Scientist: The target is a TIGR02594 family protein from an uncultured Caudovirales phage: MIHSLDGTAARMIEIAAAEIGYHEGANNHTKYQSKDQAWCGAFLMWCAKANQIEVPNVVGTEAGAVAMKKLGQWHETPIPGDFVFFDFIDDNKVRIQHVGIVEKVSANSIITIEGNTSDQVMRKTRKLGAHSQIVGYGRPNYRKAES

The starting design is a 76-residue minibinder: METELQKLYKEFKKEADELEKIAKDNPNYEKYLLKVRQQGKVMARIIEQGIYDKESIENFKEAIEFVKKILKKLEQ

Folding the sequences together gives this model.
Amino acid sequence: MIHSLDGTAARMIEIAAAEIGYHEGANNHTKYQSKDQAWCGAFLMWCAKANQIEVPNVVGTEAGAVAMKKLGQWHETPIPGDFVFFDFIDDNKVRIQHVGIVEKVSANSIITIEGNTSDQVMRKTRKLGAHSQIVGYGRPNYRKAES
Amino acid sequence: METELQKLYKEFKKEADELEKIAKDNPNYEKYLLKVRQQGKVMARIIEQGIYDKESIENFKEAIEFVKKILKKLEQ
């Protein structure tokens, strides 16, 4: 029985990865929330519920990032399980429009699992460094697995 | 004996530290500072992991030029 892994970062990633290939219905309709709207944050809230942990509400991605900063959960470098926040707007202001979860970390890139990406849950490779669209990382207070 | 990447990283840090000093309280440069800090962390990781190739050398040089361009913009 794998009950002892609930609430861990590894379990969060496993839950998210099992959803890869899920495609939204008409007008952004999904199983992840009742409203027909953008759903990248709702996907992560759904995963957290399945993982039986409490996380800040990231349905509103900007508000979610603010909440995680206030809780001391904000970081500039990734680890697996982090919520990764993106700013796709090319201007001088830091904004946030999208959120995903970090699956794997490499020297120059990360592998993410993201909802509402090409209308589905999908795995992405995202660059790190000056050319990235990443704003930062929110790190849920995951349960530590036995070492 | 320093590698070429270590020398380039030291040059990057010198330029990045200058940018931080001048621009840290300037809201018009918040995103540039974010990008420069993120770039520095990638460069440090590449060195720590022992990665050494022509692509990394070129990327480090480009990172230095990125910071210098921002610094020059501030002086105008």
């Amino acid at each position: 029985m794998i009950h002892s892994l609930d609430g861990t970062a590894a379990r969060m990633i496993e839950i998210a990865a099992a959803e890869i290939g899920y495609h939204e219905g008409a007008n952004n309709h999904t199983k992840y929330q009742s409203k027909d709207q953008a759903w990248c944050g709702a996907f992560l809230m759904w995963c957290a519920k399945a993982n039986q942990i409490e996380v800040p509400n990231v349905v509103g991605t900007e508000a979610g990032a603010v909440a995680m900063k206030k809780l001391g959960q904000w970081h500039e470098t990734p680890i697996p399980g982090d919520f990764v926040f993106f700013d796709f707007i090319d201007d001088n202001k830091v904004r946030i429009q999208h959120v995903g979860i970090v699956e794997k970390v490499s020297a120059n890139s990360i592998i993410t699992i993201e909802g509402n990406t090409s209308d589905q849950v999908m795995r992405k490779t995202r660059k790190l460094g000056a050319h990235s669209q990443i704003v930062g990382y929110g790190r849920p207070n995951y349960r530590k697995a036995e070492s | 004996m320093e590698t070429e990447l270590q020398k380039l990283y030291k040059e990057f840090k010198k330029e990045a530290d200058e940018l931080e000093k001048i621009a840290k309280d300037n809201p018009n440069y918040e995103k540039y500072l974010l990008k420069v800090r993120q770039q520095g962390k990638v460069m440090a990781r590449i060195i720590e992991q022992g990665i050494y190739d022509k692509e990394s050398i070129e990327n480090f040089k480009e990172a230095i030029e990125f910071v210098k361009k921002i610094l020059k913009k501030l002086e105008q």

How does it sit on the target?

Colleague: The structures and outcomes here are all computed predictions, not measurements. Binder helix 2 does most of the touching. Its K31 reaches into an acidic target loop running from D87 to V94, and its L34 rests on target V94 and V135. Binder K35, Q38, Q39 and R45 hydrogen-bond to the target backbone, K41 forms a salt bridge with target E76, and V42 lies against target L128. From helix 3, F66 meets target A130.

Scientist: What does K35Y do in helix 2?

Colleague: The prediction is essentially unchanged, so the starting design remains the running best. Lysine touches target A130 and hydrogen-bonds to the S132 backbone. Tyrosine keeps A130 but trades that bond for packing against Q133. Binder helix 3 also picks up target K127 and H131, without a net benefit.

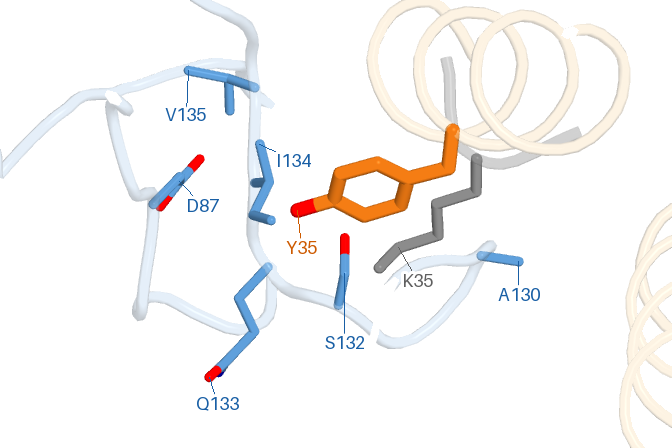
K35Y is shown with the old side chain gray, the new one orange, and target residues including A130, S132 and Q133 blue. Each close-up shows one of several predicted models, with close polar atoms joined by dashes; only those that persist from model to model count as bonds in the text.

Scientist: And K31R together with K41A?

Colleague: The modelled interaction gets stronger, and this mutant becomes the running best. Arginine keeps the salt bridge to target D87 and adds a bond to its backbone, while letting go of D91. Alanine gives up the salt bridge to target E76 and only grazes T77. Binder Y32 gains target N92, and Q39 loses its backbone bond. With both replacements made together, neither can take the credit.

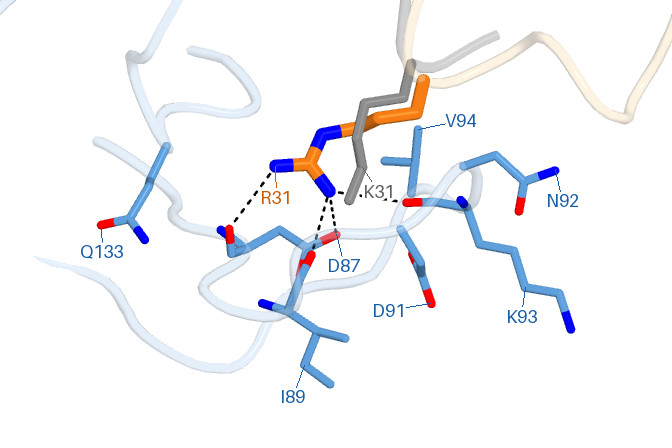
K31R is shown beside target D87, I89, D91 and N92.

Scientist: What about F66Y in helix 3?

Colleague: It comes out level and is not kept. In the running best, F66 has no consistent target contact. Tyrosine reaches target A130, but that small patch apparently adds little.

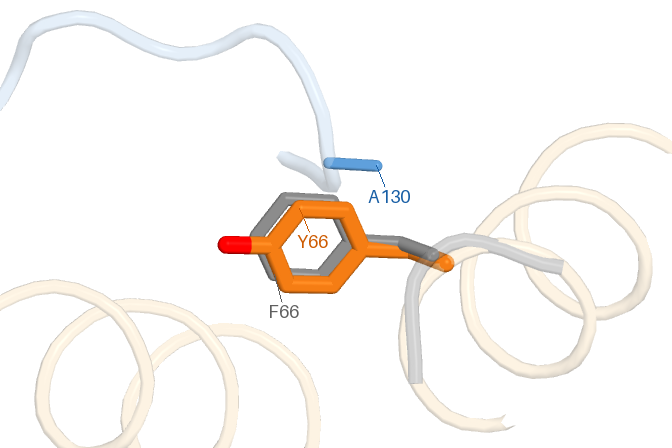
F66Y is shown with target A130.

Scientist: How does Q39A fare, back in helix 2?

Colleague: It comes out ahead in the prediction and is carried forward. Glutamine lies against target G129 and A130, by now without its hydrogen bond. Alanine still touches A130, and binder F66 gains target H131. Plausibly, a methyl group suits this close approach better than an amide with no partner.

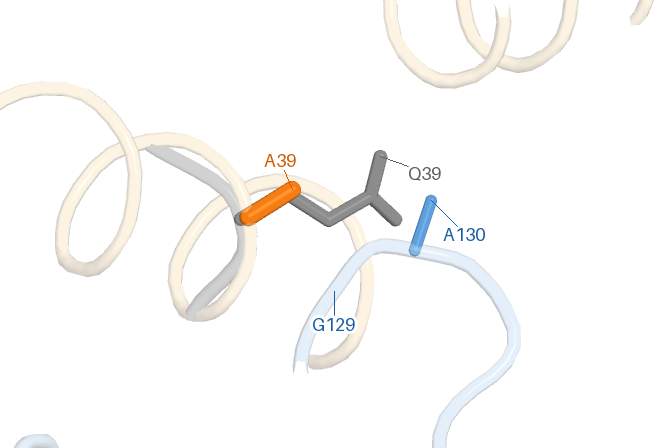
Q39A is shown next to target G129 and A130.

Scientist: And its neighbour, with Q38M?

Colleague: That strengthens the modelled interaction, so M38 joins the running best. Glutamine hydrogen-bonds to the backbone of target I134 and V135, whereas methionine fits against both, along with E76 and G136. A flexible nonpolar chain seems to cover this surface better. Contacts shift elsewhere too: binder K35 gains bonds to the backbone of target A130 and S132, while some contacts with target N92 and K93 disappear.

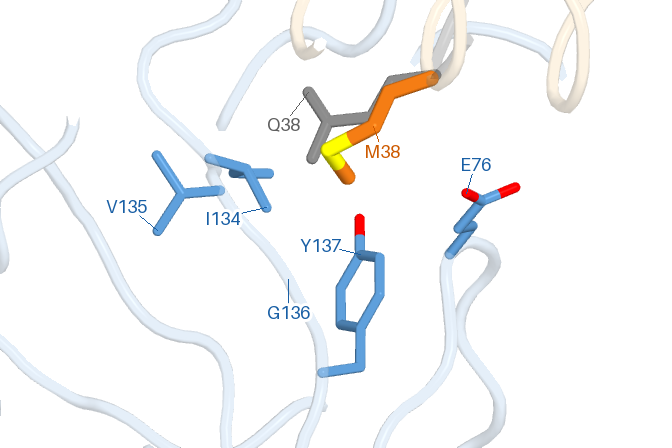
Q38M is shown among target E76, I134, V135 and G136.

Scientist: What happens with N59S in helix 3?

Colleague: The prediction hardly moves, and N59 stays. Both asparagine and serine hydrogen-bond to target N108, so either small polar side chain appears able to do the job.

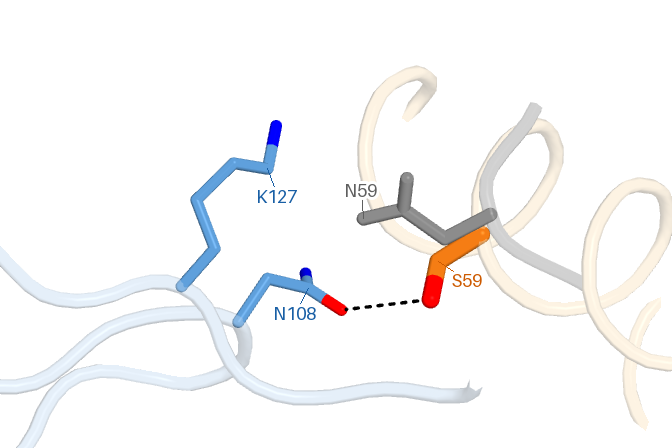
N59S is shown with target N108 and K127.

Scientist: What does F66V do?

Colleague: It ties with the running best, which keeps F66. Valine touches target A130 and H131 as phenylalanine does, suggesting the ring is dispensable. Binder R31 and K35 lose backbone bonds to the target, while N28 and Y32 gain contact with target N92.

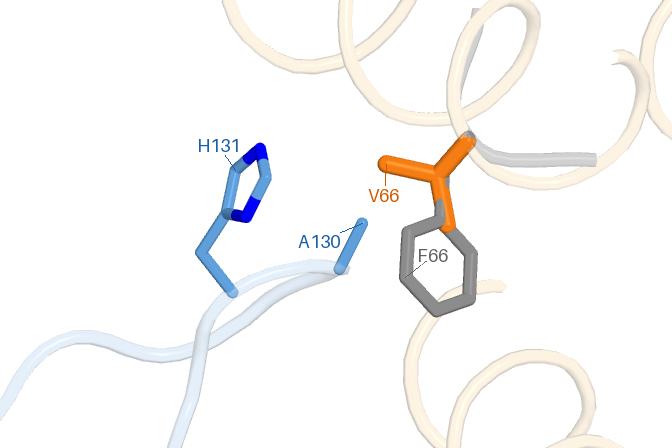
F66V is shown against target A130 and H131.

Scientist: And P27A, in the loop before helix 2?

Colleague: There is no real change in the prediction, so proline stays. Either residue merely brushes target N92. Binder N28 gains a backbone bond to N92, and K35 loses its bond to target A130.

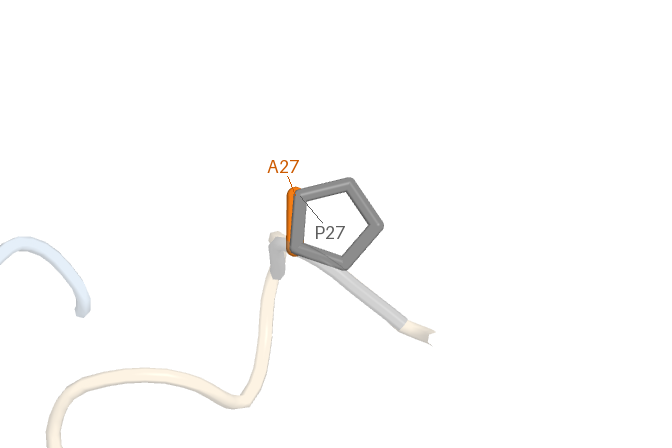
P27A is shown with no target residue near enough to draw.

Scientist: How about E30D?

Colleague: This mutant comes out even and is set aside. Glutamate, early in helix 2, rests on target V94, while the shorter aspartate only skims V94 and N92. That packing probably contributes little.

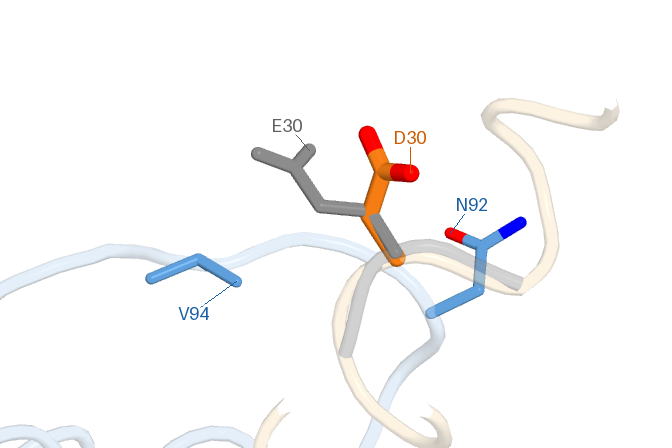
E30D is shown near target N92 and V94.

Scientist: What comes of E55F in helix 3?

Colleague: The modelled interaction gets weaker, so E55 is retained. Glutamate lies against target N108, which phenylalanine scarcely reaches. Binder I51 also loses target A107, although D53 gains a hydrogen bond to N108. A rigid ring may be a poor match for this polar loop residue.

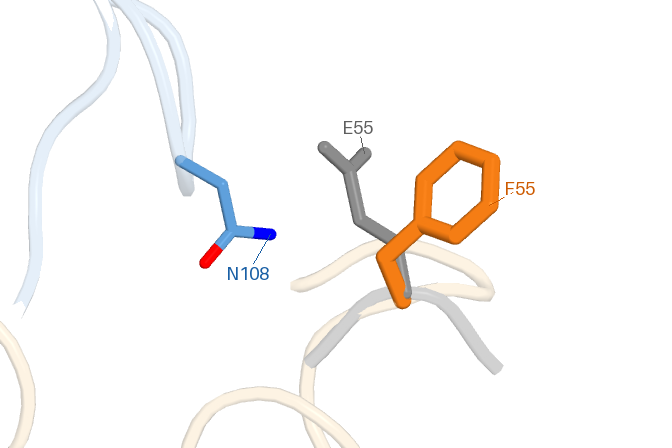
E55F is shown with target N108.

Scientist: And E55Y at the same spot?

Colleague: It also comes out behind the running best in the prediction. Tyrosine likewise loses most of the contact with target N108, this time with no changes elsewhere. That points to a local cause, which adding a hydroxyl to the ring does not fix.

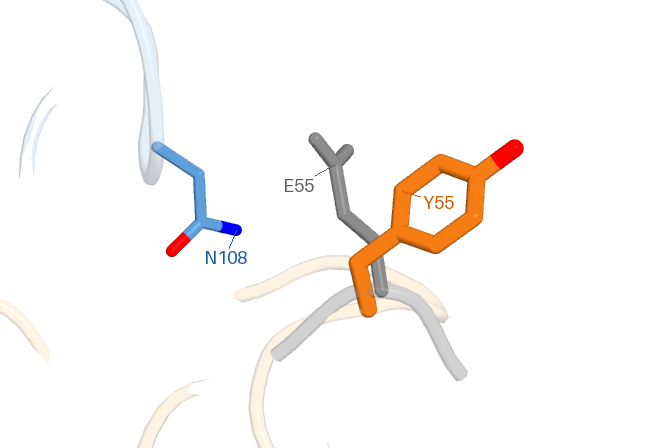
E55Y is shown beside target N108.

Scientist: What does R31E do in helix 2?

Colleague: The modelled interaction becomes far weaker, and the mutant is dropped. Arginine forms a salt bridge with target D87 and hydrogen-bonds to the backbone of D87 and I89. Glutamate still touches N92, K93 and V94, but loses those bonds and brings negative charge close to D87, D90 and D91. Repulsion probably compounds the loss.

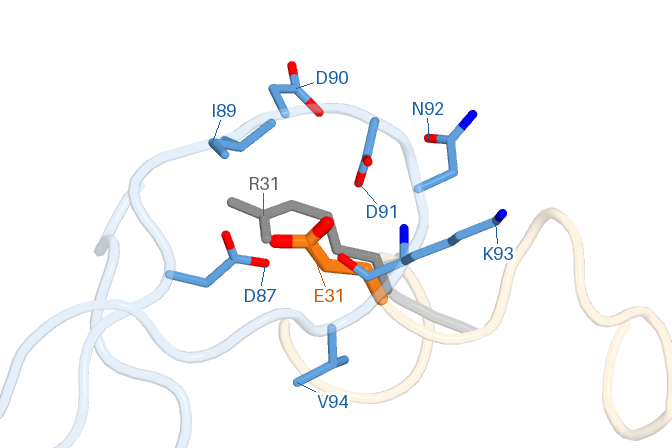
R31E is shown at the target loop containing D87, D90 and D91.

Scientist: And R45F, further along that helix?

Colleague: It falls behind in the prediction, so R45 stays. Arginine hydrogen-bonds to the backbone of target S106 and A107. The phenylalanine side chain cannot donate such bonds and finds no lasting contact. A new bond from binder E62 to target H131 evidently does not compensate.

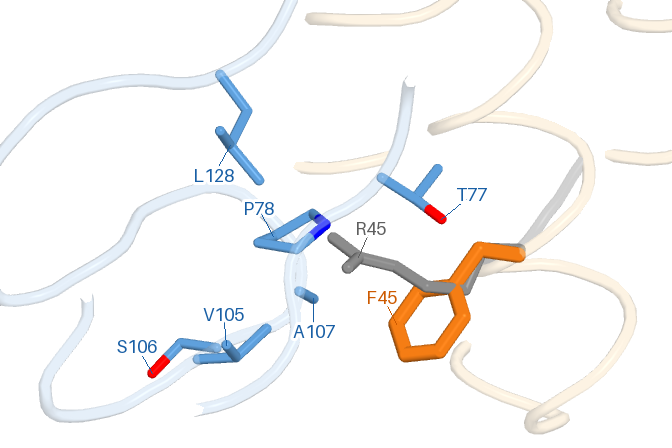
R45F is shown with target S106, A107 and L128.

Scientist: What about R31K, restoring the original residue?

Colleague: The prediction is about the same, and the running best keeps arginine. Lysine forms salt bridges with target D87 and D91 and bonds to the loop's backbone, so either positive side chain seems to serve. This hints that K41A mattered in the earlier double replacement, although the surrounding sequence has since changed.

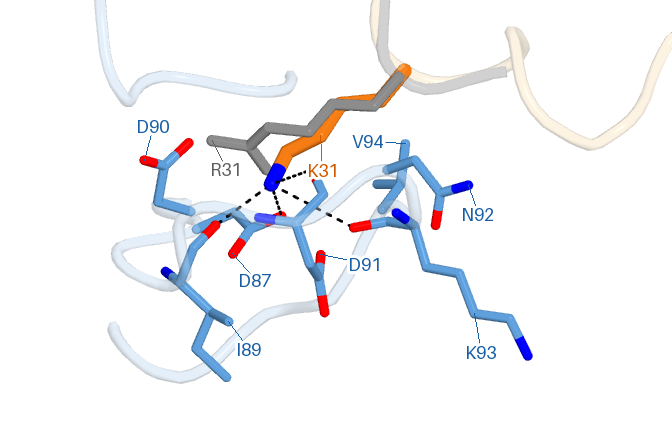
R31K is shown among target D87, I89, D91 and K93.

Scientist: And R31M?

Colleague: That weakens the modelled interaction and is not kept. Methionine preserves the packing against target D87, N92, K93 and V94, but lacks arginine's salt bridge and side-chain hydrogen bonds. Filling the space is apparently only part of this position's role.

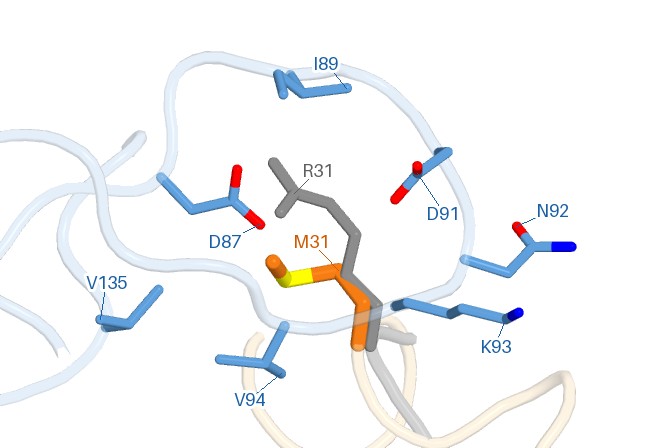
R31M is shown beside target D87, N92, K93 and V94.

Scientist: How do E30M and R31Y fare together?

Colleague: They come out far behind in the prediction, and neither is carried forward. M30 loses the contact with target V94. Y31 hydrogen-bonds to target D90 and touches N92 and K93, but gives up D87, I89 and V94. Losing the positive charge is a likely contributor, though this mutant cannot separate the two replacements.

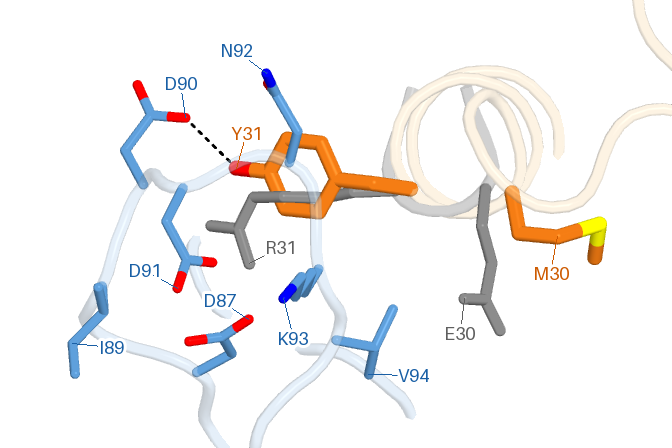
R31Y and E30M are shown with target D87, D90, N92 and V94.

Scientist: What does A63W do in helix 3?

Colleague: It leaves the prediction level, so alanine stays. Alanine hardly reaches target A130, whereas tryptophan spreads over L128, G129 and A130, and binder E62 gains a bond to target H131. The contacts do not explain why this brings no gain.

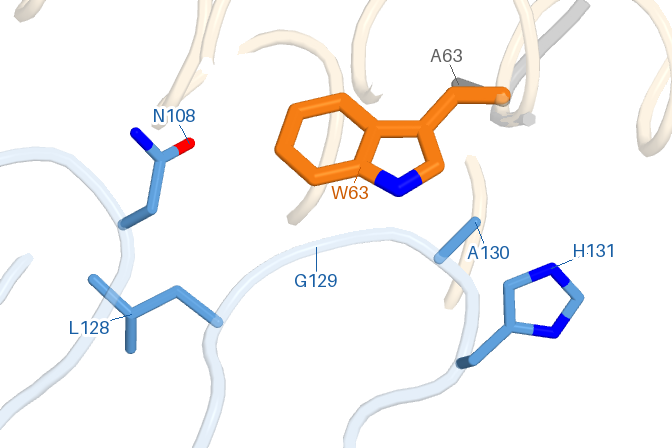
A63W is shown against target L128, G129 and A130.

Scientist: And F66L?

Colleague: It roughly matches the running best and is not adopted. Leucine keeps target A130 but loses H131, and binder R31 and K35 shed backbone bonds to the target. With tyrosine and valine also neutral, position 66 looks tolerant.

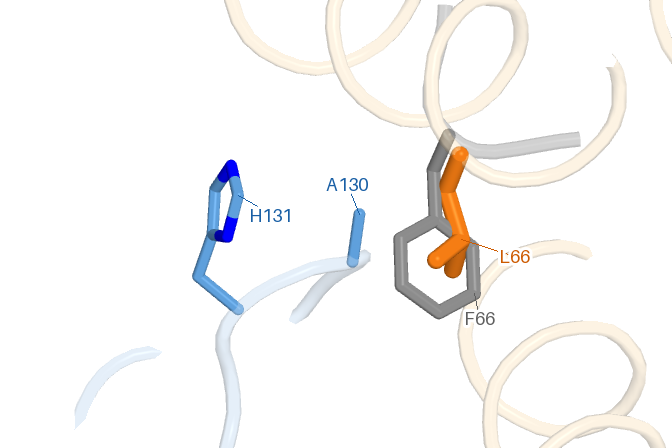
F66L is shown near target A130 and H131.

Scientist: What about R37E with I46R, both in helix 2?

Colleague: The modelled interaction gets much weaker, and the pair is discarded. In the running best, R37 only grazes target E76, and I46 rests on target A107. The mutant cannot be placed reliably, so its contacts are unknown. Glutamate might repel E76, or arginine might fit poorly against A107, but both ideas are conjecture.

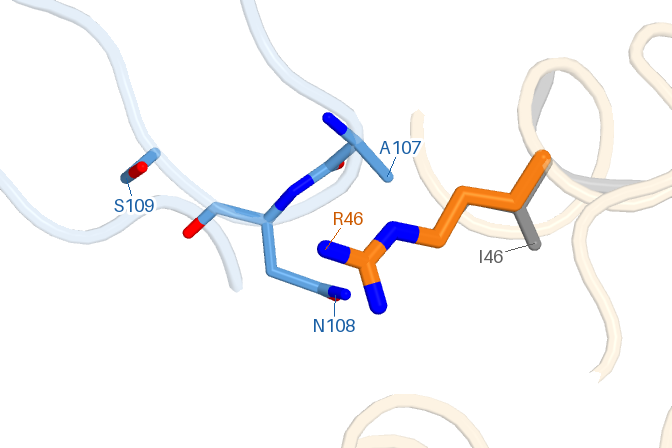
I46R is shown near target A107, N108 and S109, with the mutant laid onto the earlier design's pose.

Scientist: Which design is best overall, then?

Colleague: The one carrying K31R, Q38M, Q39A and K41A. It comes out far ahead of the start in the prediction, with a confidently modelled interface. Its sequence is: METELQKLYKEFKKEADELEKIAKDNPNYERYLLKVRMAGAVMARIIEQGIYDKESIENFKEAIEFVKKILKKLEQ

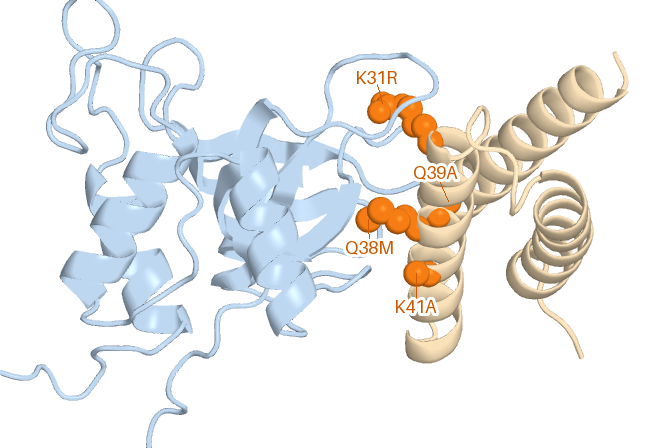
The final complex is shown with the target pale blue, the binder pale orange, and side chains that differ from the start as orange spheres.

Scientist: So what does this target want from a binder?

Colleague: The predictions favor an interface carried by helix 2, with arginine or lysine at binder position 31 facing the acidic loop around target D87. In the middle, they favor methionine at 38 over target I134 to G136, and a small alanine at 39 against G129 and A130. Alanine at 41 is compatible, so the salt bridge to target E76 seems unnecessary. Binder L34, V42 and I46 supply nonpolar packing, though none is tested alone. Further along, the predictions favor R45 donating hydrogen bonds to the backbone of target S106 and A107, and E55 from helix 3 beside target N108.

Binder positions 27, 30, 35, 59, 63 and 66 accept the single replacements tried, without benefit even where contact grows. The predictions count against uncharged replacements at 31, aromatic rings at 45 or 55, and, most heavily, a negative charge at 31 or the pairs E30M with R31Y and R37E with I46R.